# Shaping a minibinder against an AAA domain-containing protein

The target, an AAA domain-containing protein from Gammaproteobacteria: MSSYVLWANKGGIGKSTLTFQLANKYARKHPERTVFIIDLSPQCDVSRMVLGGGHFDGEQKILDIMKQSERQTVYQYLRDCVRDVPTGIGWPDISEFIVSPNHIRDPLSMPLPENLKLLCGDFDLERITTMIDQMPDTQGRGGFVESGSHYSKALLSRSFLKRGVADLERKFENVTVFIDTDPYYSVITTHIGLVAAENWITAYSPSSQASQYAVYRSLEFLHNSRDSLSHLISTQDAAFPRPWYDQRDNEISVPNISVPKLSFVLSNMTTSRAAKGEPRYSQPQQLHRQTIDRVQGEVNRILSELRVEQVYKSDHIWSLQRLGLICDYNGIDMSSIQAGAKYPQPDLENYYSVTKSEDNRMQVDAYNKRLDEVVDLL

The starting binder, 65 residues long: VTKNNFTDEERAPRIPIKRSVRRAAREVFDEMEARRGAGEEPTAGQRALFAFLRALLAWQKENMG

A model of the two together, with the target as the first chain:
């Protein structure tokens, strides 16, 4: 069972790059699976990378998709849910909104794995909050006859993406889903992403104390307040007993939603320091190791106080430095980087040379090895 | 120098049949709601057409694409 939401309550930690790299590595290691990236961010960073990065016009590809009469974006899927689920028209088919990156990417770009698929982000995503607010809030309490179409608007709207993920699992064999979220915009869209996955992957930078505190606040966002996702689910389930009915008096096939399980806490952008007699990239530098241990200890303490079952993994991913910018700009993953190759970079005519030097080769190999090991633990 | 093997549908955008059925279902729903807004119940014909379009959409979801 393989659905993952990448969510951190702080930007600037490389989360969209991490989503892109993890999903590509996973797709390469599991060619028998269909791997979906779902971009639930109005910034569309992971979609831009998937569709070609800056160099191969990834943003223009997003804009082109948004202008299609059959708009194949996460926003359009959610909008169709808002329109068609309460009215009794029925659940939209999420597979109609899925694109194959290699069919859209510039022919001169390197292809991504053929088993990698995208539900494209949308710059208009936040308009969904207004449309959800305007959904009919029916007679949610008791009632009879004409009250056969009642439901929790709060939970029904949060279930829209979970239903789509479940439909992908029925329609495709051996499905894996990676959902990329945005930490800053709407509580509603954050909830939609979080409940759609069984597993939560979070990340921090060992060099950013603010990102470390954000991990702790993310646990509170899920569990520890009257405003938490867990509290919202429990109060709405109590207030709106199942089954639920649409405006045509048909039962709505609503998936159960719950808080995702914490599965992984990743130290992203970790650096190595050469130790006496040891190869580079054998271990994190001491300050980063101390931070990793501290964060793990603090997460364990918070989970104990919340009385939440603690079965999660903790590990690190090396810093990509300039290679991360090169991958993002060219829309390629680290498996595609070759020593001795030159890559366009974000200024106009400069190329970044990945030399055959020991340093470049070691960095590429070390990152790919770490990512491979993390993917094996998923 | 165009070969006869390529059809217009391989080269031009197409409106999927699923979208046309969904649009029709939305139109019928709006008509039924307009009648209710005027203090009337949907007609038996409107209810039957909506039920048919709903069933067709469910069938398309399971059997097409």
């Amino acid at each position: 069972m393989s659905s993952y939401v990448l969510w951190a309550n702080k930007g600037g930690i490389g989360k969209s790059t991490l989503t892109f790299q993890l999903a590509n590595k996973y797709a390469r290691k599991h060619p028998e699976r269909t791997v979906f990236i779902i971009d639930l961010s109005p910034q569309c960073d992971v979609s831009r990378m998937v569709l070609g990065g800056g160099h191969f016009d990834g943003e223009q590809k997003i804009l082109d998709i948004m202008k299609q009469s059959e708009r194949q974006t996460v926003y359009q899927y959610l909008r169709d849910c808002v329109r068609d689920v309460p009215t009794g028209i029925g659940w939209p088919d999420i597979s109609e909104f899925i694109v194959s990156p290699n069919h859209i990417r510039d022919p001169l770009s390197m292809p991504l794995p053929e088993n990698l698929k995208l539900l494209c982000g949308d710059f208009d995503l936040e308009r969904i909050t207004t449309m959800i607010d305007q959904m009919p809030d029916t007679q949610g309490r008791g009632g009879f006859v004409e009250s056969g179409s009642h439901y929790s608007k709060a939970l029904l709207s949060r279930s829209f993406l979970k239903r789509g993920v479940a439909d992908l699992e029925r329609k495709f064999e051996n499905v894996t889903v990676f959902i990329d979220t945005d930490p800053y915009y709407s509580v509603i869209t954050t909830h939609i992403g979080l409940v759609a996955a069984e597993n939560w992957i979070t990340a921090y930078s060992p060099s950013s104390q603010a990102s470390q505190y954000a991990v702790y606040r993310s646990l509170e966002f899920l569990h520890n307040s009257r405003d938490s996702l867990s509290h919202l689910i429990s109060t709405q389930d109590a207030a709106f007993p199942r089954p639920w009915y649409d405006q045509r008096d048909n039962e709505i096939s609503v998936p159960n939603i719950s808080v995702p399980k914490l599965s992984f806490v990743l130290s992203n952008m970790t650096t190595s320091r050469a130790a006496k007699g040891e190869p580079r990239y054998s271990q994190p530098q001491q300050l980063h190791r101390q931070t990793i241990d501290r964060v793990q200890g603090e997460v364990n303490r918070i989970l104990s106080e919340l009385r939440v079952e603690q079965v999660y993994k903790s590990d690190h991913i090396w810093s990509l430095q300039r290679l991360g910018l090169i991958c993002d700009y060219n829309g390629i993953d680290m498996s595609s980087i070759q020593a001795g190759a030159k890559y366009p970079q974000p200024d106009l005519e400069n190329y970044y040379s990945v030399t055959k030097s020991e340093d470049n080769r070691m960095q590429v190999d070390a990152y790919n090895k770490r990512l491979d090991e993390v993917v094996d633990l998923l | 120098v165009t070969k006869n093997n390529f059809t217009d549908e391989e080269r031009a955008p197409r409106i999927p049949i699923k979208r046309s059925v969904r649009r029709a279902a939305r139109e019928v729903f709006d008509e039924m709601e307009a009648r209710r807004g005027a203090g009337e119940e949907p007609t038996a014909g409107q209810r039957a057409l909506f039920a048919f379009l709903r069933a067709l959409l469910a069938w398309q979801k399971e059997n097409m694409g």

The site centres on a target loop containing Gly88 and Ile89, beside a helix bearing Asp80, Arg83, Asp84 and Thr87. The binder's first helix lies across this region. Its second helix reaches the same loop, another containing target Asp246 and Arg248, and a charged patch around target Lys171.

Every structure and binding outcome described here is computed rather than measured. Each mutant carries one swap in the working design, the best binder so far.

## The two helices and the central site

Problem: Does R54K, in the second helix, compromise binding relative to the starting design?

Solution: Yes, it is predicted to compromise it severely. Binder Arg54 forms a salt bridge with target Asp246, hydrogen bonds to the Gly88 backbone and rests against Asn250. With lysine, the binder cannot be placed reliably. Charge is preserved, so arginine's reach and forked tip probably matter.

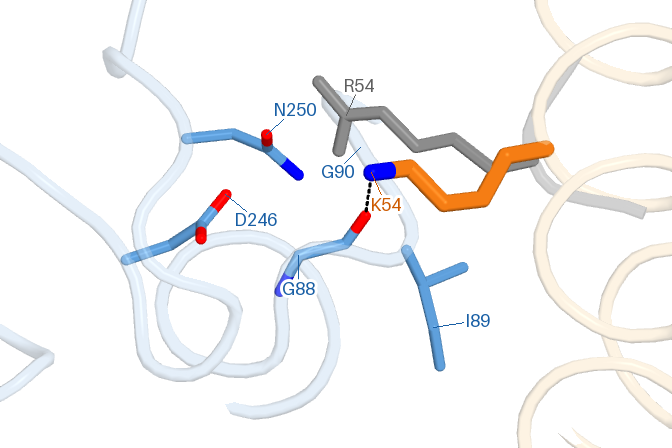
R54K with target Gly88, Asp246 and Asn250, showing the old side chain in gray, the new in orange and target residues in blue. These views use one predicted model apiece and draw its polar contacts as dashes; the description keeps to bonds found in a majority of the models.

Problem: Is binding worse or better with F50I, one turn earlier?

Solution: Far worse, in the prediction. Binder Phe50 lies against target Gly88, Ile89 and Arg248, while the mutant yields no trustworthy complex. Isoleucine is also hydrophobic, but its branch next to the backbone may fit this helical position poorly.

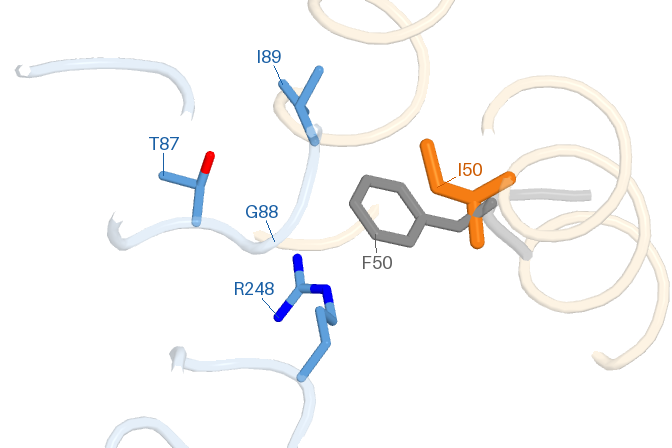
F50I beside target Gly88, Ile89 and Arg248.

Problem: What does G37A, in the first helix, do to binding?

Solution: Nothing notable; predicted binding holds steady. Alanine generally suits helices, but neither residue keeps contact with the target. Binder Arg19 gains a hydrogen bond to the target Glu96 backbone without evident benefit, and Gly37 stays.

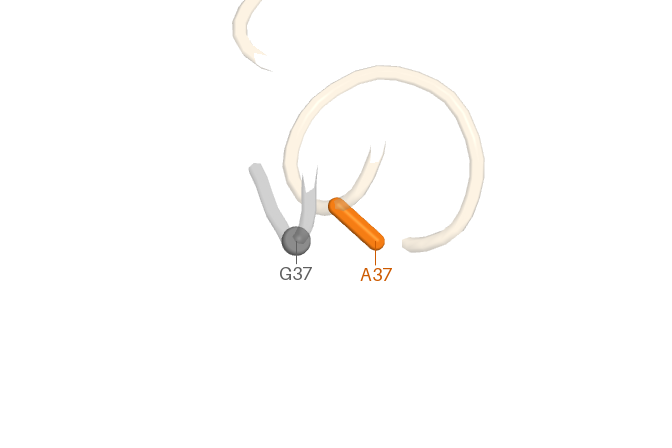
G37A, with no target residue close enough to draw.

Problem: Is the first-helix mutant F29R better, worse or the same as the working design?

Solution: Far better, by prediction. Binder Phe29 simply leans on target Thr87. Arginine keeps that contact, adds a salt bridge to target Asp84, hydrogen bonds to Thr87 and the Arg83 backbone, and touches Ile89. Its long stem and charged tip appear to suit this partly nonpolar, partly acidic surface.

Elsewhere, binder Asn4 and Asp8 gain hydrogen bonds to target Lys171 and Ser100, respectively, while binder Asp30 loses its salt bridge to target Arg83. F29R joins the working design.

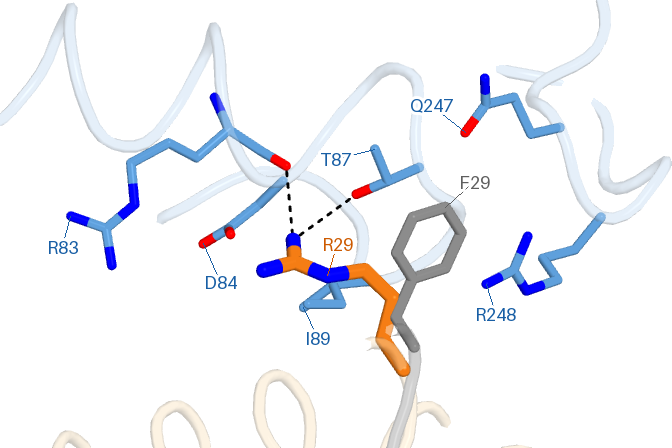
F29R among target Arg83, Asp84, Thr87 and Ile89.

Problem: Does R26K, a turn away, compromise binding?

Solution: Yes, the predicted loss is large. Binder Arg26 pairs with both target Asp80 and Asp84 while lying against Arg83 and Ile89. The lysine mutant has no dependable placement, which suggests that a compact amine replaces arginine's broad, flat tip poorly here.

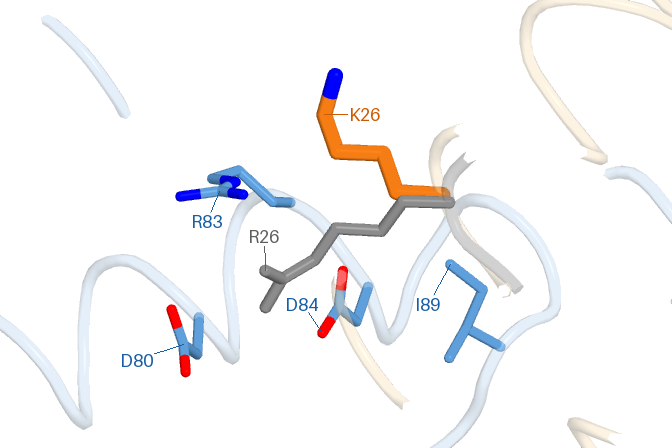
R26K laid onto the earlier design's pose, with target Asp80, Arg83, Asp84 and Ile89.

## The first helix and the N-terminal loop

Problem: Is binding worse or better with P16K, in the first helix?

Solution: Better, as modelled. Proline and lysine both only graze target Glu70. Binder Asp8 gains a hydrogen bond to target His103 but loses a salt bridge to Lys117, and binder Asn4 and Lys61 lose some packing. These contacts do not explain the gain, though lysine may favor the helix or complement nearby negative charge. P16K is carried forward.

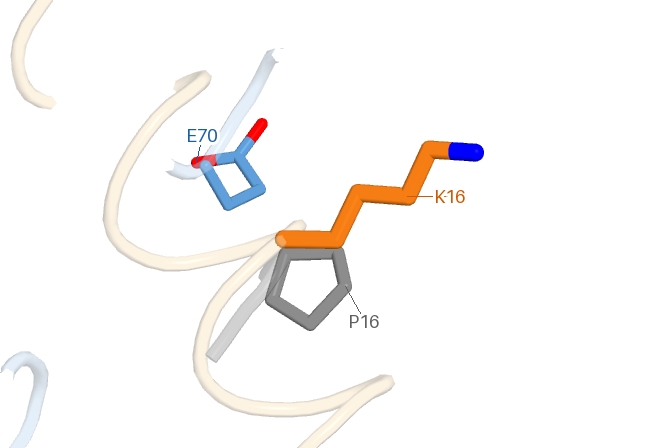
P16K near target Glu70.

Problem: What does K3R, in the N-terminal loop, do to binding?

Solution: Computed binding holds steady. Both side chains touch target Glu173, but arginine loses lysine's hydrogen bonds to the backbone of target Arg170 and Phe172. Those bonds seem dispensable. The working design keeps Lys3.

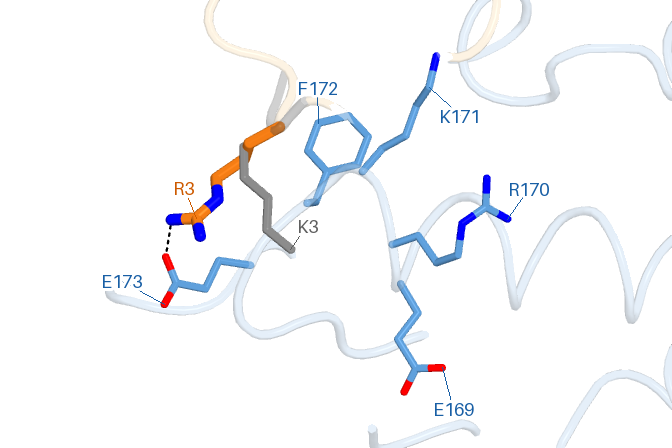
K3R beside target Arg170, Phe172 and Glu173.

Problem: Is the first-helix mutant R22F better, worse or the same?

Solution: It is predicted to be much worse. Binder Arg22 forms a salt bridge with target Asp84, hydrogen bonds to the Gly90 and Trp91 backbone, and touches Pro92. Phenylalanine settles against Asp84, Ile89 and Pro92 but supplies none of those polar bonds. Packing apparently cannot replace them.

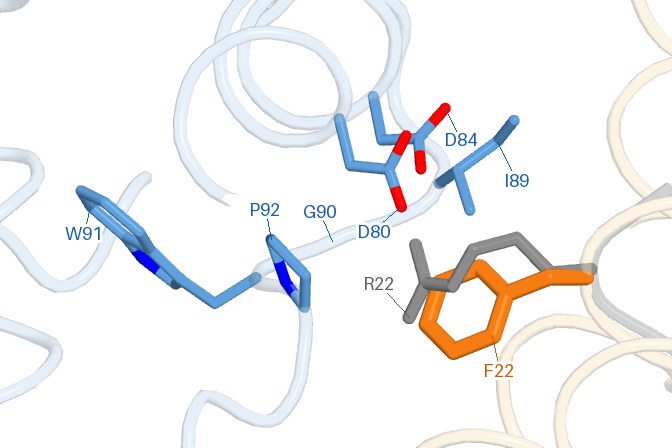
R22F with target Asp84, Ile89, Gly90, Trp91 and Pro92.

Problem: Does N5K, in the N-terminal loop, compromise binding?

Solution: No, it roughly matches the working design in the prediction. Neither residue holds a target contact, so the added charge seems to lack a partner. Binder Asn4 picks up contact with target Lys171, while binder Met32 leaves target Arg248. The swap is set aside.

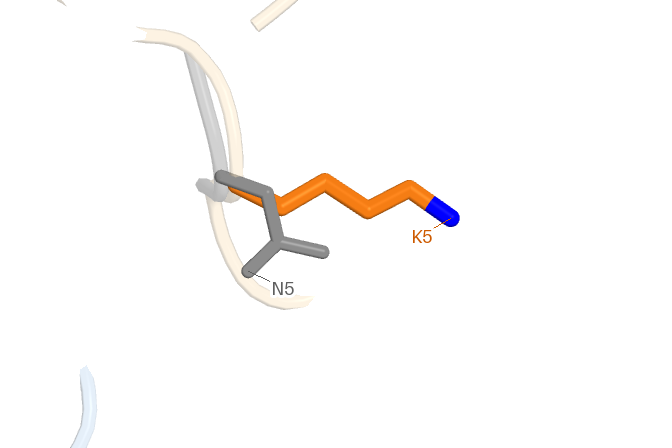
N5K, with no target residue within drawing range.

## The central site and its margins

Problem: Is binding worse or better with F50L, in the second helix?

Solution: Neither; predicted binding is about unchanged. Leucine retains contact with target Arg248 but gives up Gly88 and Ile89, and binder Arg22 now touches that isoleucine. The ring thus seems optional. Leucine branches farther from the backbone than isoleucine, which may explain the contrast with F50I, although that mutant also lacks F29R and P16K. Phe50 stays.

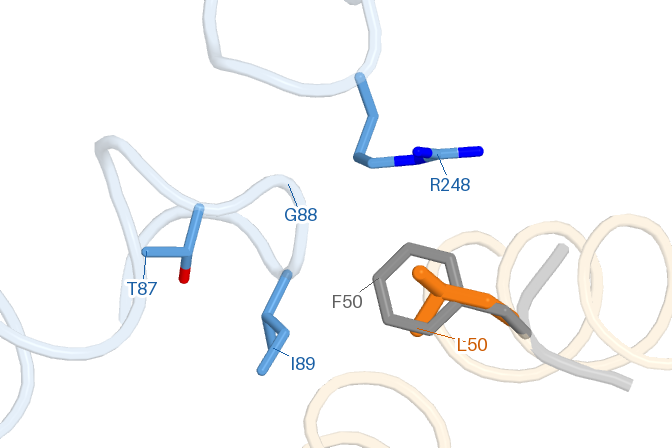
F50L beside target Gly88, Ile89 and Arg248.

Problem: What does R26K do now that the working design includes P16K?

Solution: It sharply weakens predicted binding. Lysine keeps the salt bridges to target Asp80 and Asp84 but loses arginine's packing against Arg83 and Ile89. Contacts also shift around binder Asn4, Asp8 and Arg11. Both R26K mutants suggest that this position needs shape as well as charge.

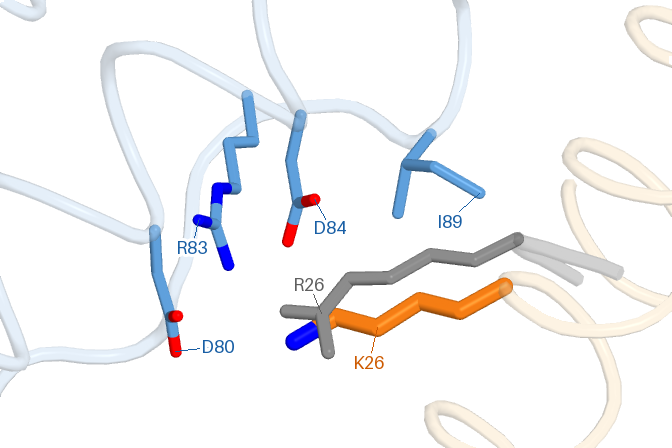
R26K with target Asp80, Arg83, Asp84 and Ile89.

Problem: Is V1E, at the binder's N-terminus, better, worse or the same?

Solution: About the same, as computed. Valine rests on target Arg170 and Lys171, and glutamate makes no lasting contact despite their opposite charge. Binder Phe50 also loses touch with target Arg248. The terminal contact probably contributes little, and the swap is not kept.

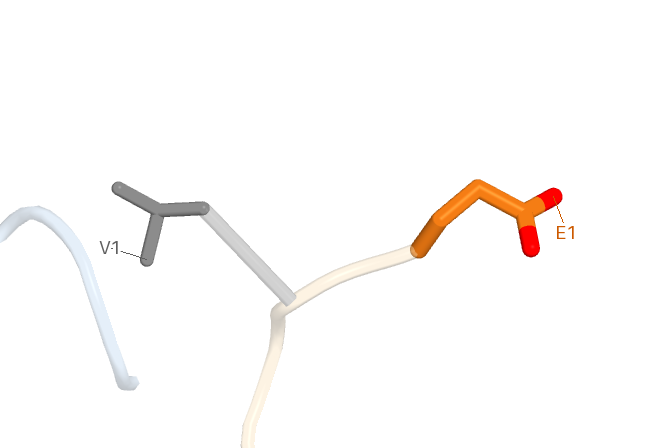
V1E with the old binder laid onto the new pose and no target residue near enough to draw.

Problem: Does R29L, in the first helix, compromise binding?

Solution: Yes, heavily, according to the prediction. No reliable complex emerges. Leucine cannot reproduce binder Arg29's salt bridge to target Asp84 or its hydrogen bonds to Arg83 and Thr87. Since phenylalanine also trails arginine here, those polar bonds are the likely advantage.

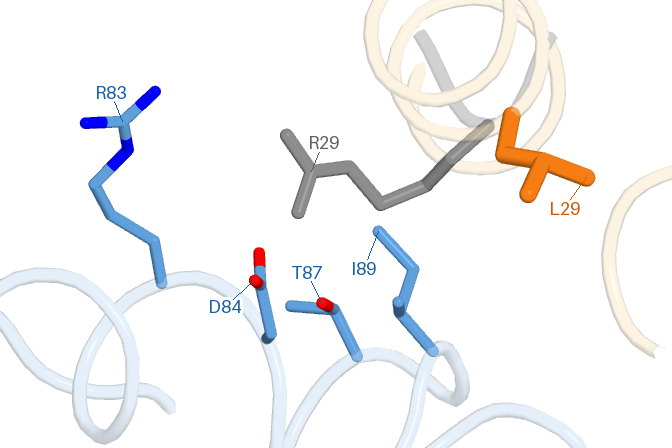
R29L laid onto the earlier design's pose, with target Arg83, Asp84, Thr87 and Ile89.

Problem: Is binding worse or better with S20A, in the same helix?

Solution: Neither; modelled binding stays level. Position 20 makes no stable target contact with either side chain, so its hydroxyl appears unnecessary. Binder Lys61 gains packing against target Asp167 as binder Met32 leaves target Arg248. Ser20 remains.

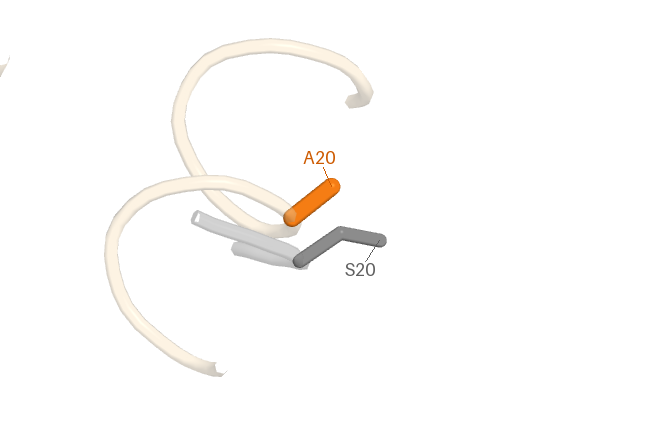
S20A, with no target residue close enough to show.

Problem: What does R54E, in the second helix, do to binding?

Solution: It greatly weakens predicted binding. Glutamate finds a salt bridge with target Arg248 but forfeits arginine's contacts with Gly88, Asp246 and Asn250. Binder Met32 and Phe50 lose some packing too. Taken with R54K, this suggests that arginine's link between two target loops is hard to replace.

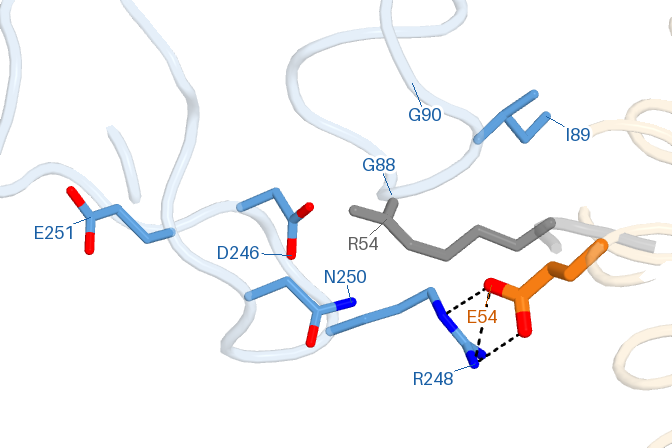
R54E among target Gly88, Asp246, Arg248 and Asn250.

## The whole interface

The best design combines P16K and F29R and is predicted to bind far better than the start, with a confidently modelled interface.

Its sequence: VTKNNFTDEERAPRIKIKRSVRRAAREVRDEMEARRGAGEEPTAGQRALFAFLRALLAWQKENMG

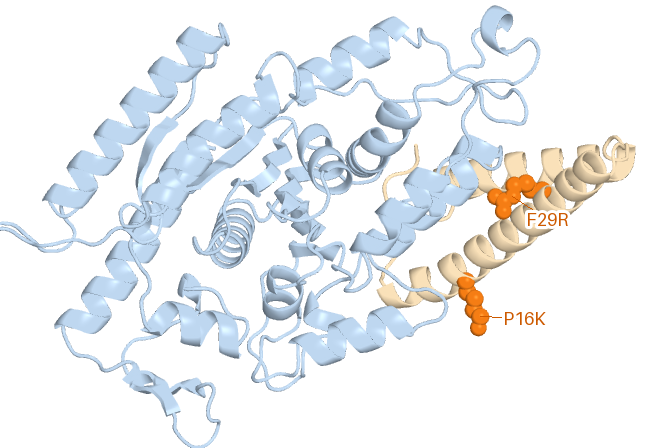
The final complex, with the target pale blue, the binder pale orange and the P16K and F29R side chains as orange spheres.

The predictions favor arginine at binder positions 22, 26 and 29, where the side chains converge on target Asp84 and add hydrogen bonds or packing around it. They also favor arginine at 54, joining target Gly88 to Asp246. Position 50 accepts phenylalanine or, in the improved design, leucine. Lysine is preferred to proline at 16, for uncertain reasons, while the swaps tried at 1, 3, 5, 20 and 37 make little difference.

The choices to avoid, on these predictions, are phenylalanine at 22, phenylalanine or leucine at 29, glutamate at 54 and probably isoleucine at 50. Even lysine falls far short at 26 and 54, so this target appears to want arginine's shape along with its charge.